# Designing an antibody Fv against histone H1

The starting design was an antibody Fv placed against histone H1 from Orbiliaceae, on a surface made mostly of loops.

Target sequence: MKTATEEEYLALVKKSLEDDGRSRWTISTWVKEKLQEEGKYLGLIHDKRIKAVLKQGVESGELVRPNGPLGYIYLNTDPLISSK

Starting design: VH: EVQLLESGGGLVQPGGSLRLSCAASGFTEIILQSSWVRQAPGKGLEWVSSIGAKGSSTYYADSVKGRFTISRDNSKNTLYLQMNSLRAEDTAVYYCARDLLSKENGYTTHTVWGQGTTVTVSS VL: QAVLTQPASLSASPGASASLTCTLRSGISVGDYNIYWYQQKPGSPPQYLLRYYSESDKQQGSGVPSRFSGSKDASANAGILLISGLQSEDEADYYCMIDYDDLRVFGGGTKLTVL

In silico complex, binder last:
């Protein structure tokens, strides 16, 4: 069984946010379902990988976590940040 | 400064319907997620519903699922709450709260609250 | 069991400090959550005060005096709102909130009286 890399995890997290912002719980569920479809899901590491790539994405500026009460995470669509 | 203007509250009988609106004006920033929070007379705050910036990510408190629908019209910067099958326990002041993203300050956000609109469900 | 528990009331003297608690139920850990705090005065909408996750990940609301601060007590599984140098205008209801799963959960609120 192959597990997804951190790079693959970050890509899936970003894909889960293309339509709208989501809570970390919804992101985790979405990514889990996609990895299950690909035969790459490993429950033992899933939560750790989600936490790591969300932290990485916020630190790099690729993701935005609002500081207000609503708590959703969004893709940063600023071209200077997204490298497009 | 951003201002939120709520409207649509009123007196309605049990089983009736109301549609609340929350229009945003005076802003240059992106409006992210938005929420309705209610407060029954003499009681605390209760979250009702939230919607993501693009209008597709919606969530509801269990007490309103199946009866209330949150939506937004981004062309009018307006948030809506359609309330059907109203009950006496839905009587409250309904506040809208909306998050705004400022790129100029390192992608910071701030939250703006409206003044509230009162819904009274009574025979 | 309620997800968040706040004492119903608290009294403190002008110039003193008040420490308002927001306790998470067993099964969830305060260390995993942003703790949001709101002030509400009679007849007014709530006002956002601050968010606390950690000392390196926190936010003061716009215009909120620095005498309002957040922290966490891990041994009590609680978020803390500290109000130092209490003034009469600090008399209000105070609510905590967390994003629990995809829900927003408020505590029951604490009525702070400044005597």
């Amino acid at each position: 069984m192959k597990t997804a890399t951190e790079e693959e995890y970050l890509a899936l997290v970003k894909k889960s946010l293309e339509d709208d912002g989501r809570s970390r719980w919804t992101i985790s569920t979405w990514v889990k379902e996609k990895l299950q479809e690909e035969g790459k899901y490993l429950g033992l590491i899933h939560d750790k990988r989600i936490k790591a790539v969300l932290k990485q994405g916020v630190e790099s500026g690729e993701l935005v976590r609002p500081n207000g009460p609503l708590g959703y995470i969004y893709l940063n669509t600023d071209p200077l940040i997204s490298s497009k | 400064e951003v201002q939120l203007l709520e409207s649509g509250g009123g007196l309605v009988q049990p089983g009736g319907s109301l549609r609340l609106s929350c229009a945003a004006s005076g802003f240059t920033e992106i409006i992210l997620q938005s929420s309705w929070v209610r407060q029954a007379p003499g009681k605390g705050l209760e979250w009702v519903s939230s919607i993501g910036a693009k209008g597709s990510s919606t969530y509801y408190a269990d007490s309103v699922k199946g009866r209330f629908t949150i939506s937004r019209d981004n062309s009018k910067n307006t948030l809506y709450l359609q309330m059907n099958s109203l009950r006496a326990e839905d009587t409250a002041v309904y506040y809208c709260a909306r998050d705004l993203l400022s790129k100029e300050n390192g992608y910071t956000t701030h939250t703006v609250w409206g003044q509230g609109t009162t819904v009274t469900v009574s025979s | 069991q309620a997800v968040l528990t706040q004492p119903a009331s608290l009294s403190a003297s002008p110039g003193a400090s008040a420490s308002l608690t927001c306790t998470l139920r067993s099964g969830i850990s305060v260390g995993d959550y942003n703790i949001y705090w709101y002030q509400q005065k009679p007849g007014s909408p709530p006002q956002y005060l601050l968010r606390y996750y950690s000392e390196s990940d926190k936010q003061q609301g716009s215009g909120v005096p620095s005498r309002f601060s957040g922290s966490k007590d891990a041994s009590a599984n609680a978020g803390i709102l500290l109000i130092s140098g209490l003034q009469s205008e600090d008399e209000a209801d105070y609510y905590c909130m967390i994003d629990y799963d995809d829900l927003r959960v408020f505590g029951g609120g604490t009525k702070l009286t400044v005597l």

Every structure and outcome here was computed, and none was tested in the laboratory. Binder residues carry H: or L: for the heavy or light chain and are numbered sequentially along each; unprefixed residues belong to the target.

CDR-H2 hydrogen-bonded to Asp20 through its backbone, while CDR-H1 lay against Leu70, Tyr72 and Tyr74. CDR-H3 reached Pro66, Leu70 and Ile81, and the light chain met the stretches around Trp25 and Pro69.

## Round 1: H:Asp99Asn + H:Thr111Ser

H:Asp99 rested against Leu70, and H:Thr111 grazed Pro69. The variant was predicted to bind worse than the start. It gave no reliable pose, so contacts could not explain the loss.

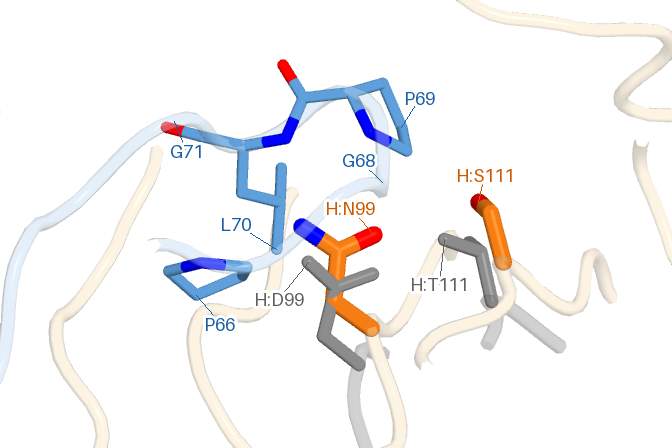
H:Asp99Asn + H:Thr111Ser overlaid on the earlier pose near Pro69 and Leu70, with old side chains gray, new ones orange and target residues blue. In every panel, a dashed line is a polar contact in that particular model; some don't hold up in repeat predictions, and the text doesn't count them.

## Round 2: H:Gln33Glu

H:Gln33 touched Leu70 and Tyr72 and hydrogen-bonded to Tyr74. With glutamate, the modelled interaction got stronger, making this the best design so far.

H:Glu33 kept those contacts and added a hydrogen bond to the Tyr72 backbone, although L:Asp102 lost its bonds to Ser23 and Thr26. A carboxylate accepts hydrogen bonds through both oxygens, which probably suited the nearby donors.

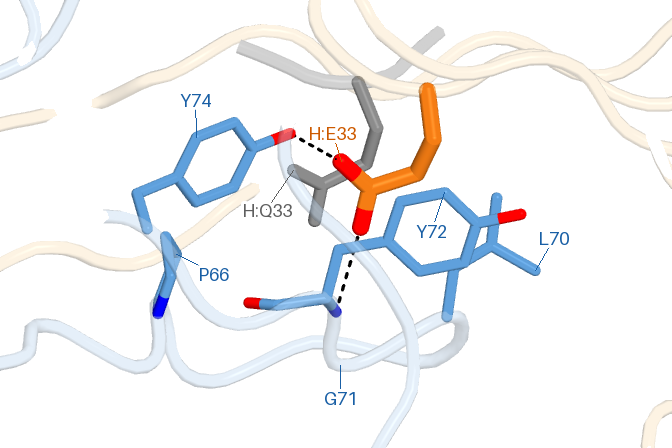
H:Gln33Glu beside Leu70, Tyr72 and Tyr74.

## Round 3: H:Glu33Val + H:Ser35Met

H:Glu33 bonded to Tyr72 and Tyr74, while H:Ser35 just reached Leu70. Predicted binding was much weaker, with no dependable pose. Valine cannot make glutamate's side-chain hydrogen bonds, a plausible cause, but methionine may also have contributed.

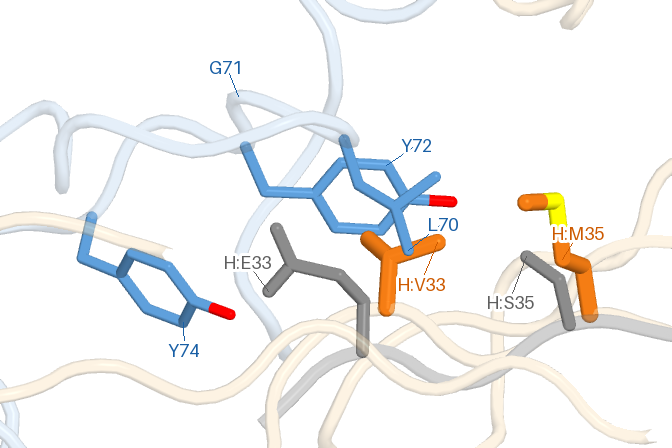
H:Glu33Val + H:Ser35Met overlaid on the earlier pose near Leu70, Tyr72 and Tyr74.

## Round 4: H:Ser35Phe + H:Tyr59Gln

H:Ser35 brushed Leu70; H:Tyr59 hydrogen-bonded to Arg22 and Thr26 and leaned on Tyr72. This pair was predicted to bind better and was carried forward.

H:Phe35 packed against Pro69 and Leu70, and H:Gln59 bonded to Thr26 and Tyr72. The ring may have covered a nonpolar patch that serine left open, though neither swap was tested alone.

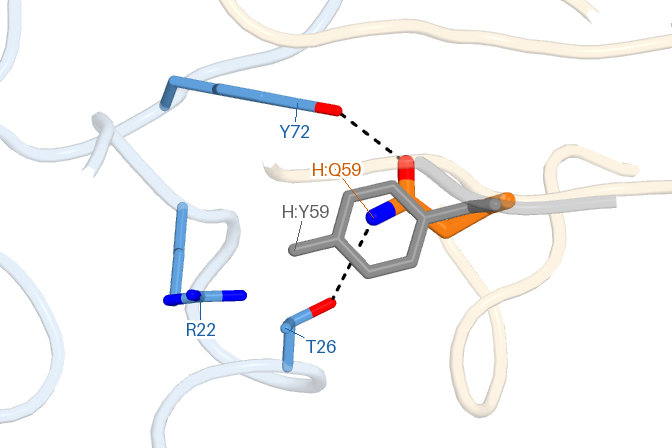
H:Tyr59Gln beside Arg22, Thr26 and Tyr72.

## Round 5: H:Leu32Ile + H:Ser56Gly

H:Leu32 lay against Pro66 and Tyr74. H:Ser56 touched Asp19 and Asp20, bonding to the latter through its backbone. Predicted binding was stronger, and both swaps joined the best design so far.

The pose shifted: H:Ile32 met Asn67, H:Glu33 gained a hydrogen bond to Asn67, and the H:Ala53 backbone gained one to Tyr74. H:Gly56 kept the Asp20 bond, while H:Glu33 and H:Phe35 left Leu70. Glycine's flexibility or isoleucine's different branching may have allowed this resettling.

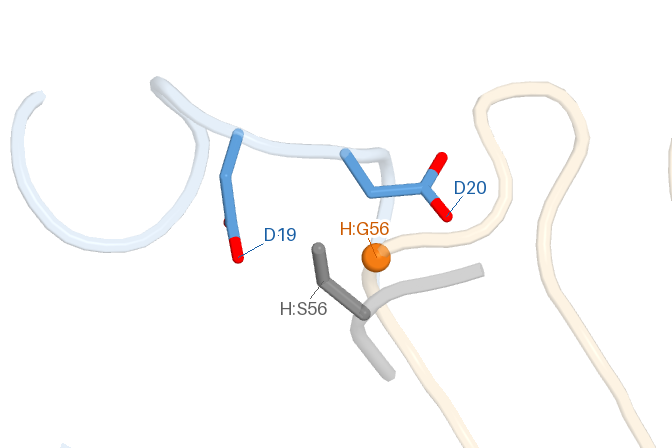
H:Ser56Gly beside Asp19 and Asp20.

## Round 6: H:Ala53Asp + L:Tyr36Ala

H:Ala53 sat against Tyr74, with backbone bonds to it and Asp20; L:Tyr36 had no consistent target contact. The modelled interaction got much weaker, and the pose was uncertain. Aspartate may have repelled Asp20, or removing the tyrosine may have unsettled the binder.

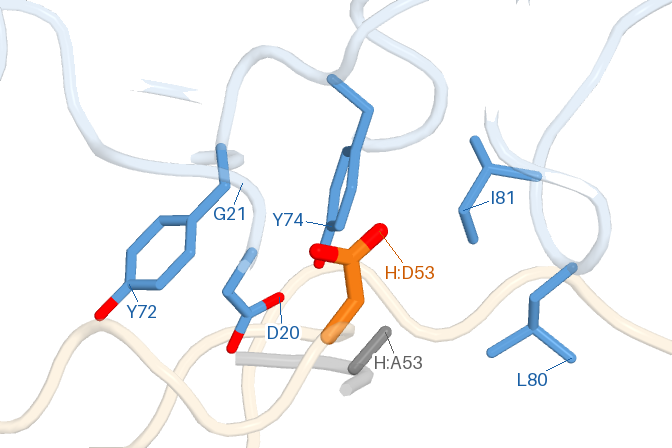
H:Ala53Asp overlaid on the earlier pose near Asp20 and Tyr74.

## Round 7: H:Gly52Arg + H:Lys54Arg

H:Gly52 skimmed Asp20, Tyr72 and Tyr74. H:Lys54 lay along Asp19 and Asp20, its backbone bonded to Asp20. The variant was predicted to bind far worse.

H:Arg52 formed a salt bridge with Asp20 and H:Arg54 another with Asp78, but the pose moved and CDR-H1 lost contacts with Asn67 and Leu80. Accommodating the arginines apparently cost more than the bridges returned.

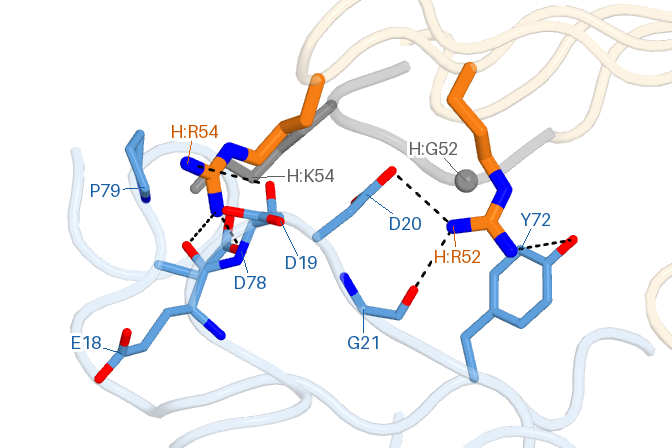
H:Gly52Arg + H:Lys54Arg near Asp19, Asp20, Tyr72 and Asp78.

## Round 8: H:Ile30Met

H:Ile30 packed against Leu80. With methionine, predicted binding was weaker. The Leu80 contact survived and the light chain gained contacts at Pro69 and Leu70, but H:Ile32 left Asn67. The stiffer, branched isoleucine perhaps held the loop in place better.

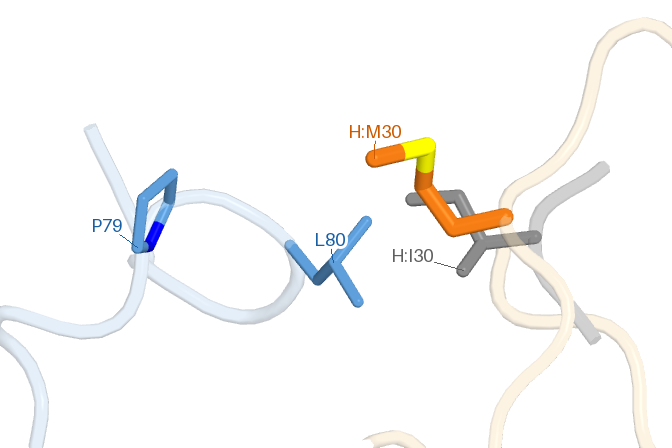
H:Ile30Met beside Pro79 and Leu80.

## Round 9: H:Ile30Asp + H:Ile32Asn

These isoleucines touched Leu80 and Asn67, respectively. The polar pair was predicted to bind much worse. H:Asp30 found no lasting partner, H:Asn32 only grazed Tyr74, and H:Asp99 lost its hydrogen bond to Asn67. Lost nonpolar packing was a likely cause.

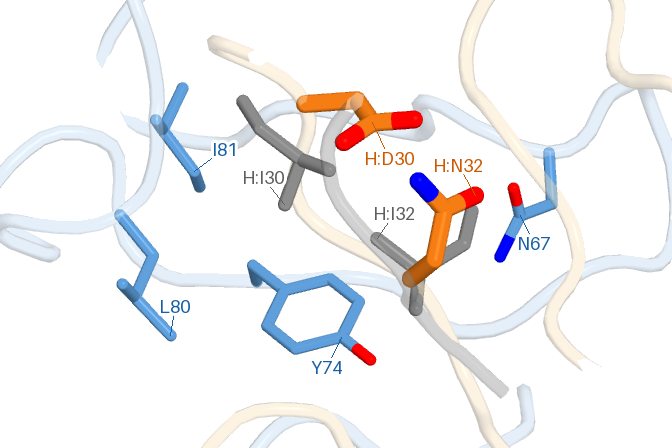
H:Ile30Asp + H:Ile32Asn near Asn67, Tyr74 and Leu80.

## Round 10: H:Glu33Gln + H:Lys54Arg

H:Glu33 hydrogen-bonded to Asn67 and Tyr74, and H:Lys54 contacted Asp19 and Asp20. The modelled interaction got far weaker.

H:Gln33 kept the Tyr74 bond but lost the one to Asn67, while H:Arg54 made a salt bridge with Asp78. Round 2 suggested that losing the carboxylate mattered, though arginine's share remained unknown.

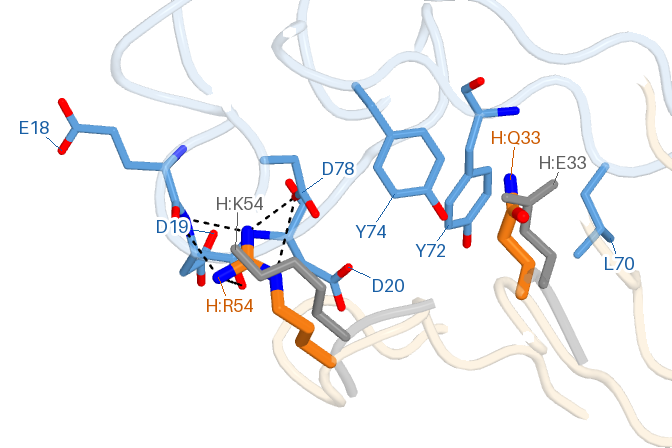
H:Glu33Gln + H:Lys54Arg near Asp19, Asp20, Tyr74 and Asp78.

## Round 11: H:Ser57Thr

H:Ser57 touched Asp20 and Arg22 and hydrogen-bonded to Asp20 and the Gly21 backbone. One added methyl group made predicted binding much weaker.

H:Thr57 retained Gly21 and Arg22 but lost Asp20, and CDR-H1 came away from Asn67. Branching close to the backbone probably disturbed the turn around Asp20.

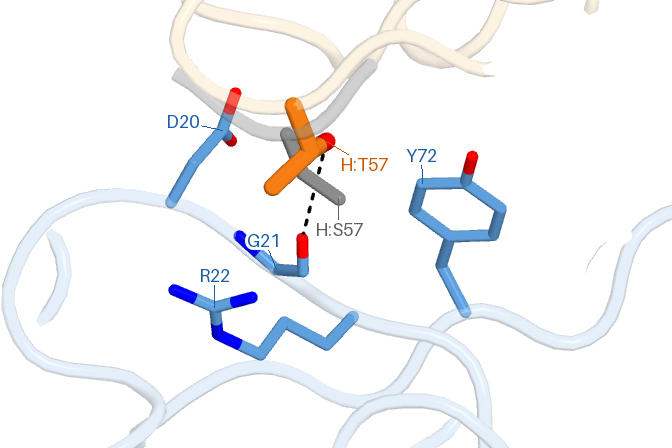
H:Ser57Thr beside Asp20, Gly21 and Arg22.

## Round 12: H:Gly52Arg + H:Lys103Arg

H:Gly52 lightly touched Asp20, Tyr72 and Tyr74, and H:Lys103 bonded to the Ser82 backbone. This variant was predicted to bind far worse and could not be placed reliably. Bulk at H:52 was again a suspect.

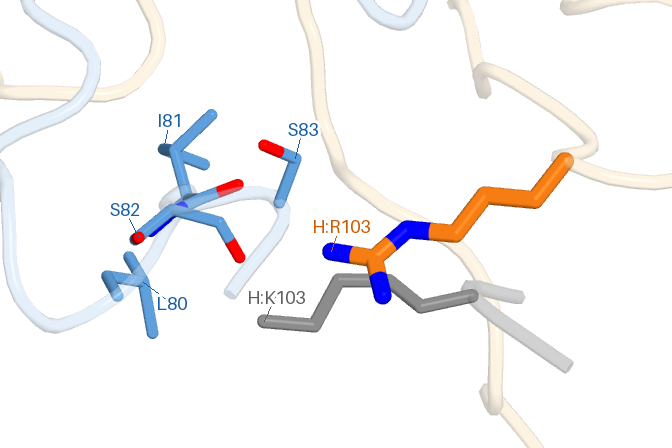
H:Lys103Arg overlaid on the earlier pose near Ile81 and Ser82.

## Round 13: H:Ala53Asp + L:Asp102Gln

H:Ala53 linked Asp20 and Tyr74; L:Asp102 hydrogen-bonded to Ser23 and Thr26 and rested on Trp25. Predicted binding was far weaker, with no trustworthy pose. As in round 6, repulsion from Asp20 was plausible, but the light-chain swap could also have broken useful bonds.

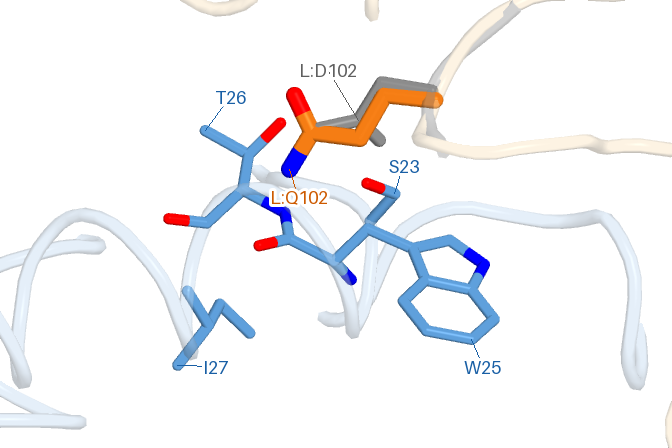
L:Asp102Gln overlaid on the earlier pose near Ser23, Trp25 and Thr26.

## Round 14: H:Gly52Arg

Here H:Gly52, at the edge of Asp20, Tyr72 and Tyr74, was swapped alone. The modelled interaction got much weaker.

Arginine made a salt bridge with Asp20 and hydrogen bonds to Gly21 and Tyr72, yet the pose shifted and H:Ile32 and H:Glu33 lost Asn67. This swap was thus enough for a large loss, probably because its bulk displaced the binder.

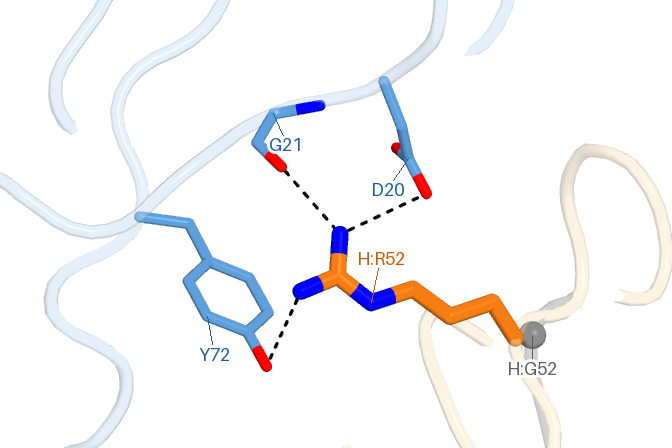
H:Gly52Arg near Asp20, Gly21 and Tyr72, with the old binder overlaid on the new pose.

## Round 15: H:Gly52Tyr

Tyrosine replaced the same glycine beside Asp20, Tyr72 and Tyr74. The variant was predicted to bind much worse, and its pose was unresolved. A neutral ring faring poorly too suggested that the trouble was size more than charge.

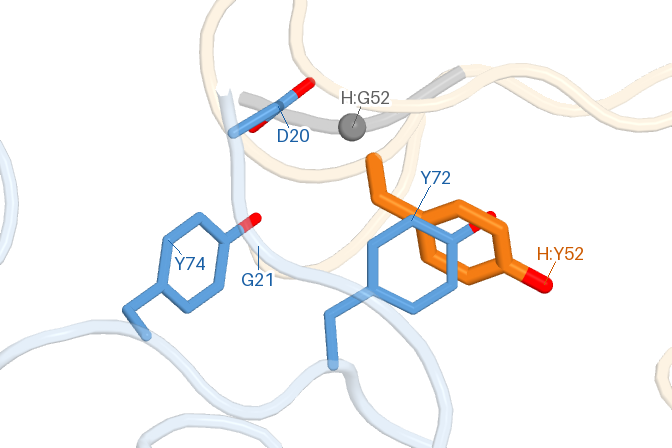
H:Gly52Tyr overlaid on the earlier pose near Asp20, Tyr72 and Tyr74.

## Round 16: H:Gly52Arg + H:Tyr107Ser

H:Gly52 made only glancing contacts, whereas H:Tyr107 covered Val64, Pro66 and Ser83 and bonded to the Ile81 and Ser83 backbones. Predicted binding was much weaker, without a credible pose. Since the arginine alone caused a large loss, serine's effect could not be judged.

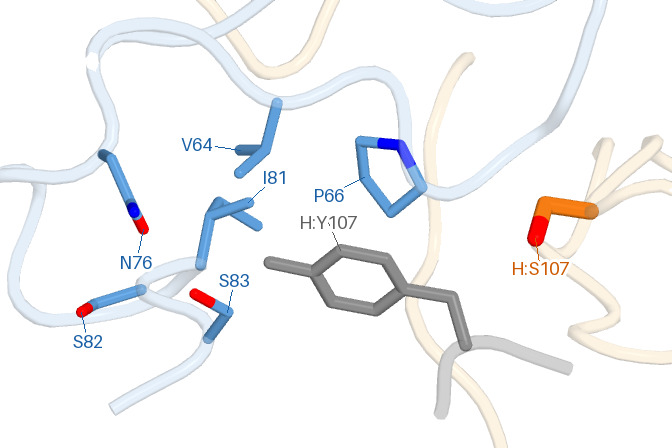
H:Tyr107Ser overlaid on the earlier pose near Val64, Pro66, Ile81 and Ser83.

## Round 17: H:Glu33Leu

H:Glu33 lay against Tyr72 and Tyr74 and hydrogen-bonded to Asn67 and Tyr74. With leucine, the modelled interaction got far weaker.

H:Leu33 kept only the Tyr72 contact, and H:Ala53 lost its hold on Tyr74. Similar bulk apparently could not substitute for hydrogen-bond acceptors.

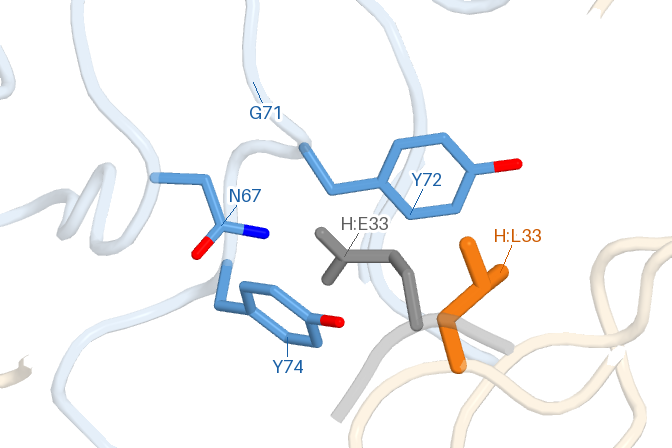
H:Glu33Leu beside Asn67, Tyr72 and Tyr74.

## Round 18: H:Ile51Trp + H:Gly56Lys

H:Ile51 had no persistent target contact, and the H:Gly56 backbone bonded to Asp20. The pair was predicted to bind far worse, and no reliable pose emerged. Either larger side chain may have distorted CDR-H2, even though lysine's charge complemented Asp19 and Asp20.

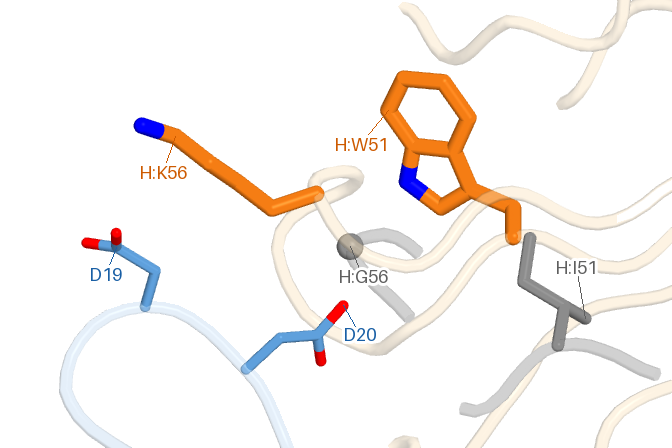
H:Ile51Trp + H:Gly56Lys overlaid on the earlier pose near Asp19 and Asp20.

## The final design

The overall best came from round 5 and carried H:Leu32Ile + H:Gln33Glu + H:Ser35Phe + H:Ser56Gly + H:Tyr59Gln. It was predicted to bind far better than the start, with moderate confidence in the modelled interface.

Final design: VH: EVQLLESGGGLVQPGGSLRLSCAASGFTEIIIESFWVRQAPGKGLEWVSSIGAKGGSTQYADSVKGRFTISRDNSKNTLYLQMNSLRAEDTAVYYCARDLLSKENGYTTHTVWGQGTTVTVSS VL: QAVLTQPASLSASPGASASLTCTLRSGISVGDYNIYWYQQKPGSPPQYLLRYYSESDKQQGSGVPSRFSGSKDASANAGILLISGLQSEDEADYYCMIDYDDLRVFGGGTKLTVL

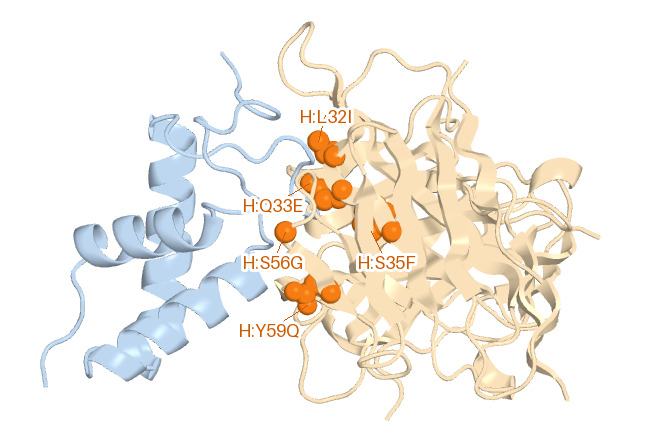
The final complex, with the target pale blue, the binder pale orange and side chains that differ from the start as orange spheres.

## What this target wants from a binder

The predictions favored glutamate at H:33, hydrogen-bonding to Asn67 and Tyr74; single swaps supported it over both glutamine and leucine. They also favored a compact CDR-H2 that held Asp20 through its backbone, with small residues at H:Gly52, H:Ala53, H:Gly56 and H:Ser57.

Around that core, branched, nonpolar H:Ile30 suited Leu80. H:Ile32, H:Phe35, H:Gly56 and H:Gln59 arrived in pairs, so their individual value remained open. H:Tyr107 near Pro66 and L:Asp102 near Thr26 made broad contacts, but neither was changed alone.

The predictions argued against bulk at H:52, branching at H:57 and loss of the H:33 carboxylate, and less directly against aspartate at H:53 or polar replacements for the H:30 and H:32 isoleucines. New salt bridges did not improve predicted binding when the existing contacts with Asn67 were lost along the way.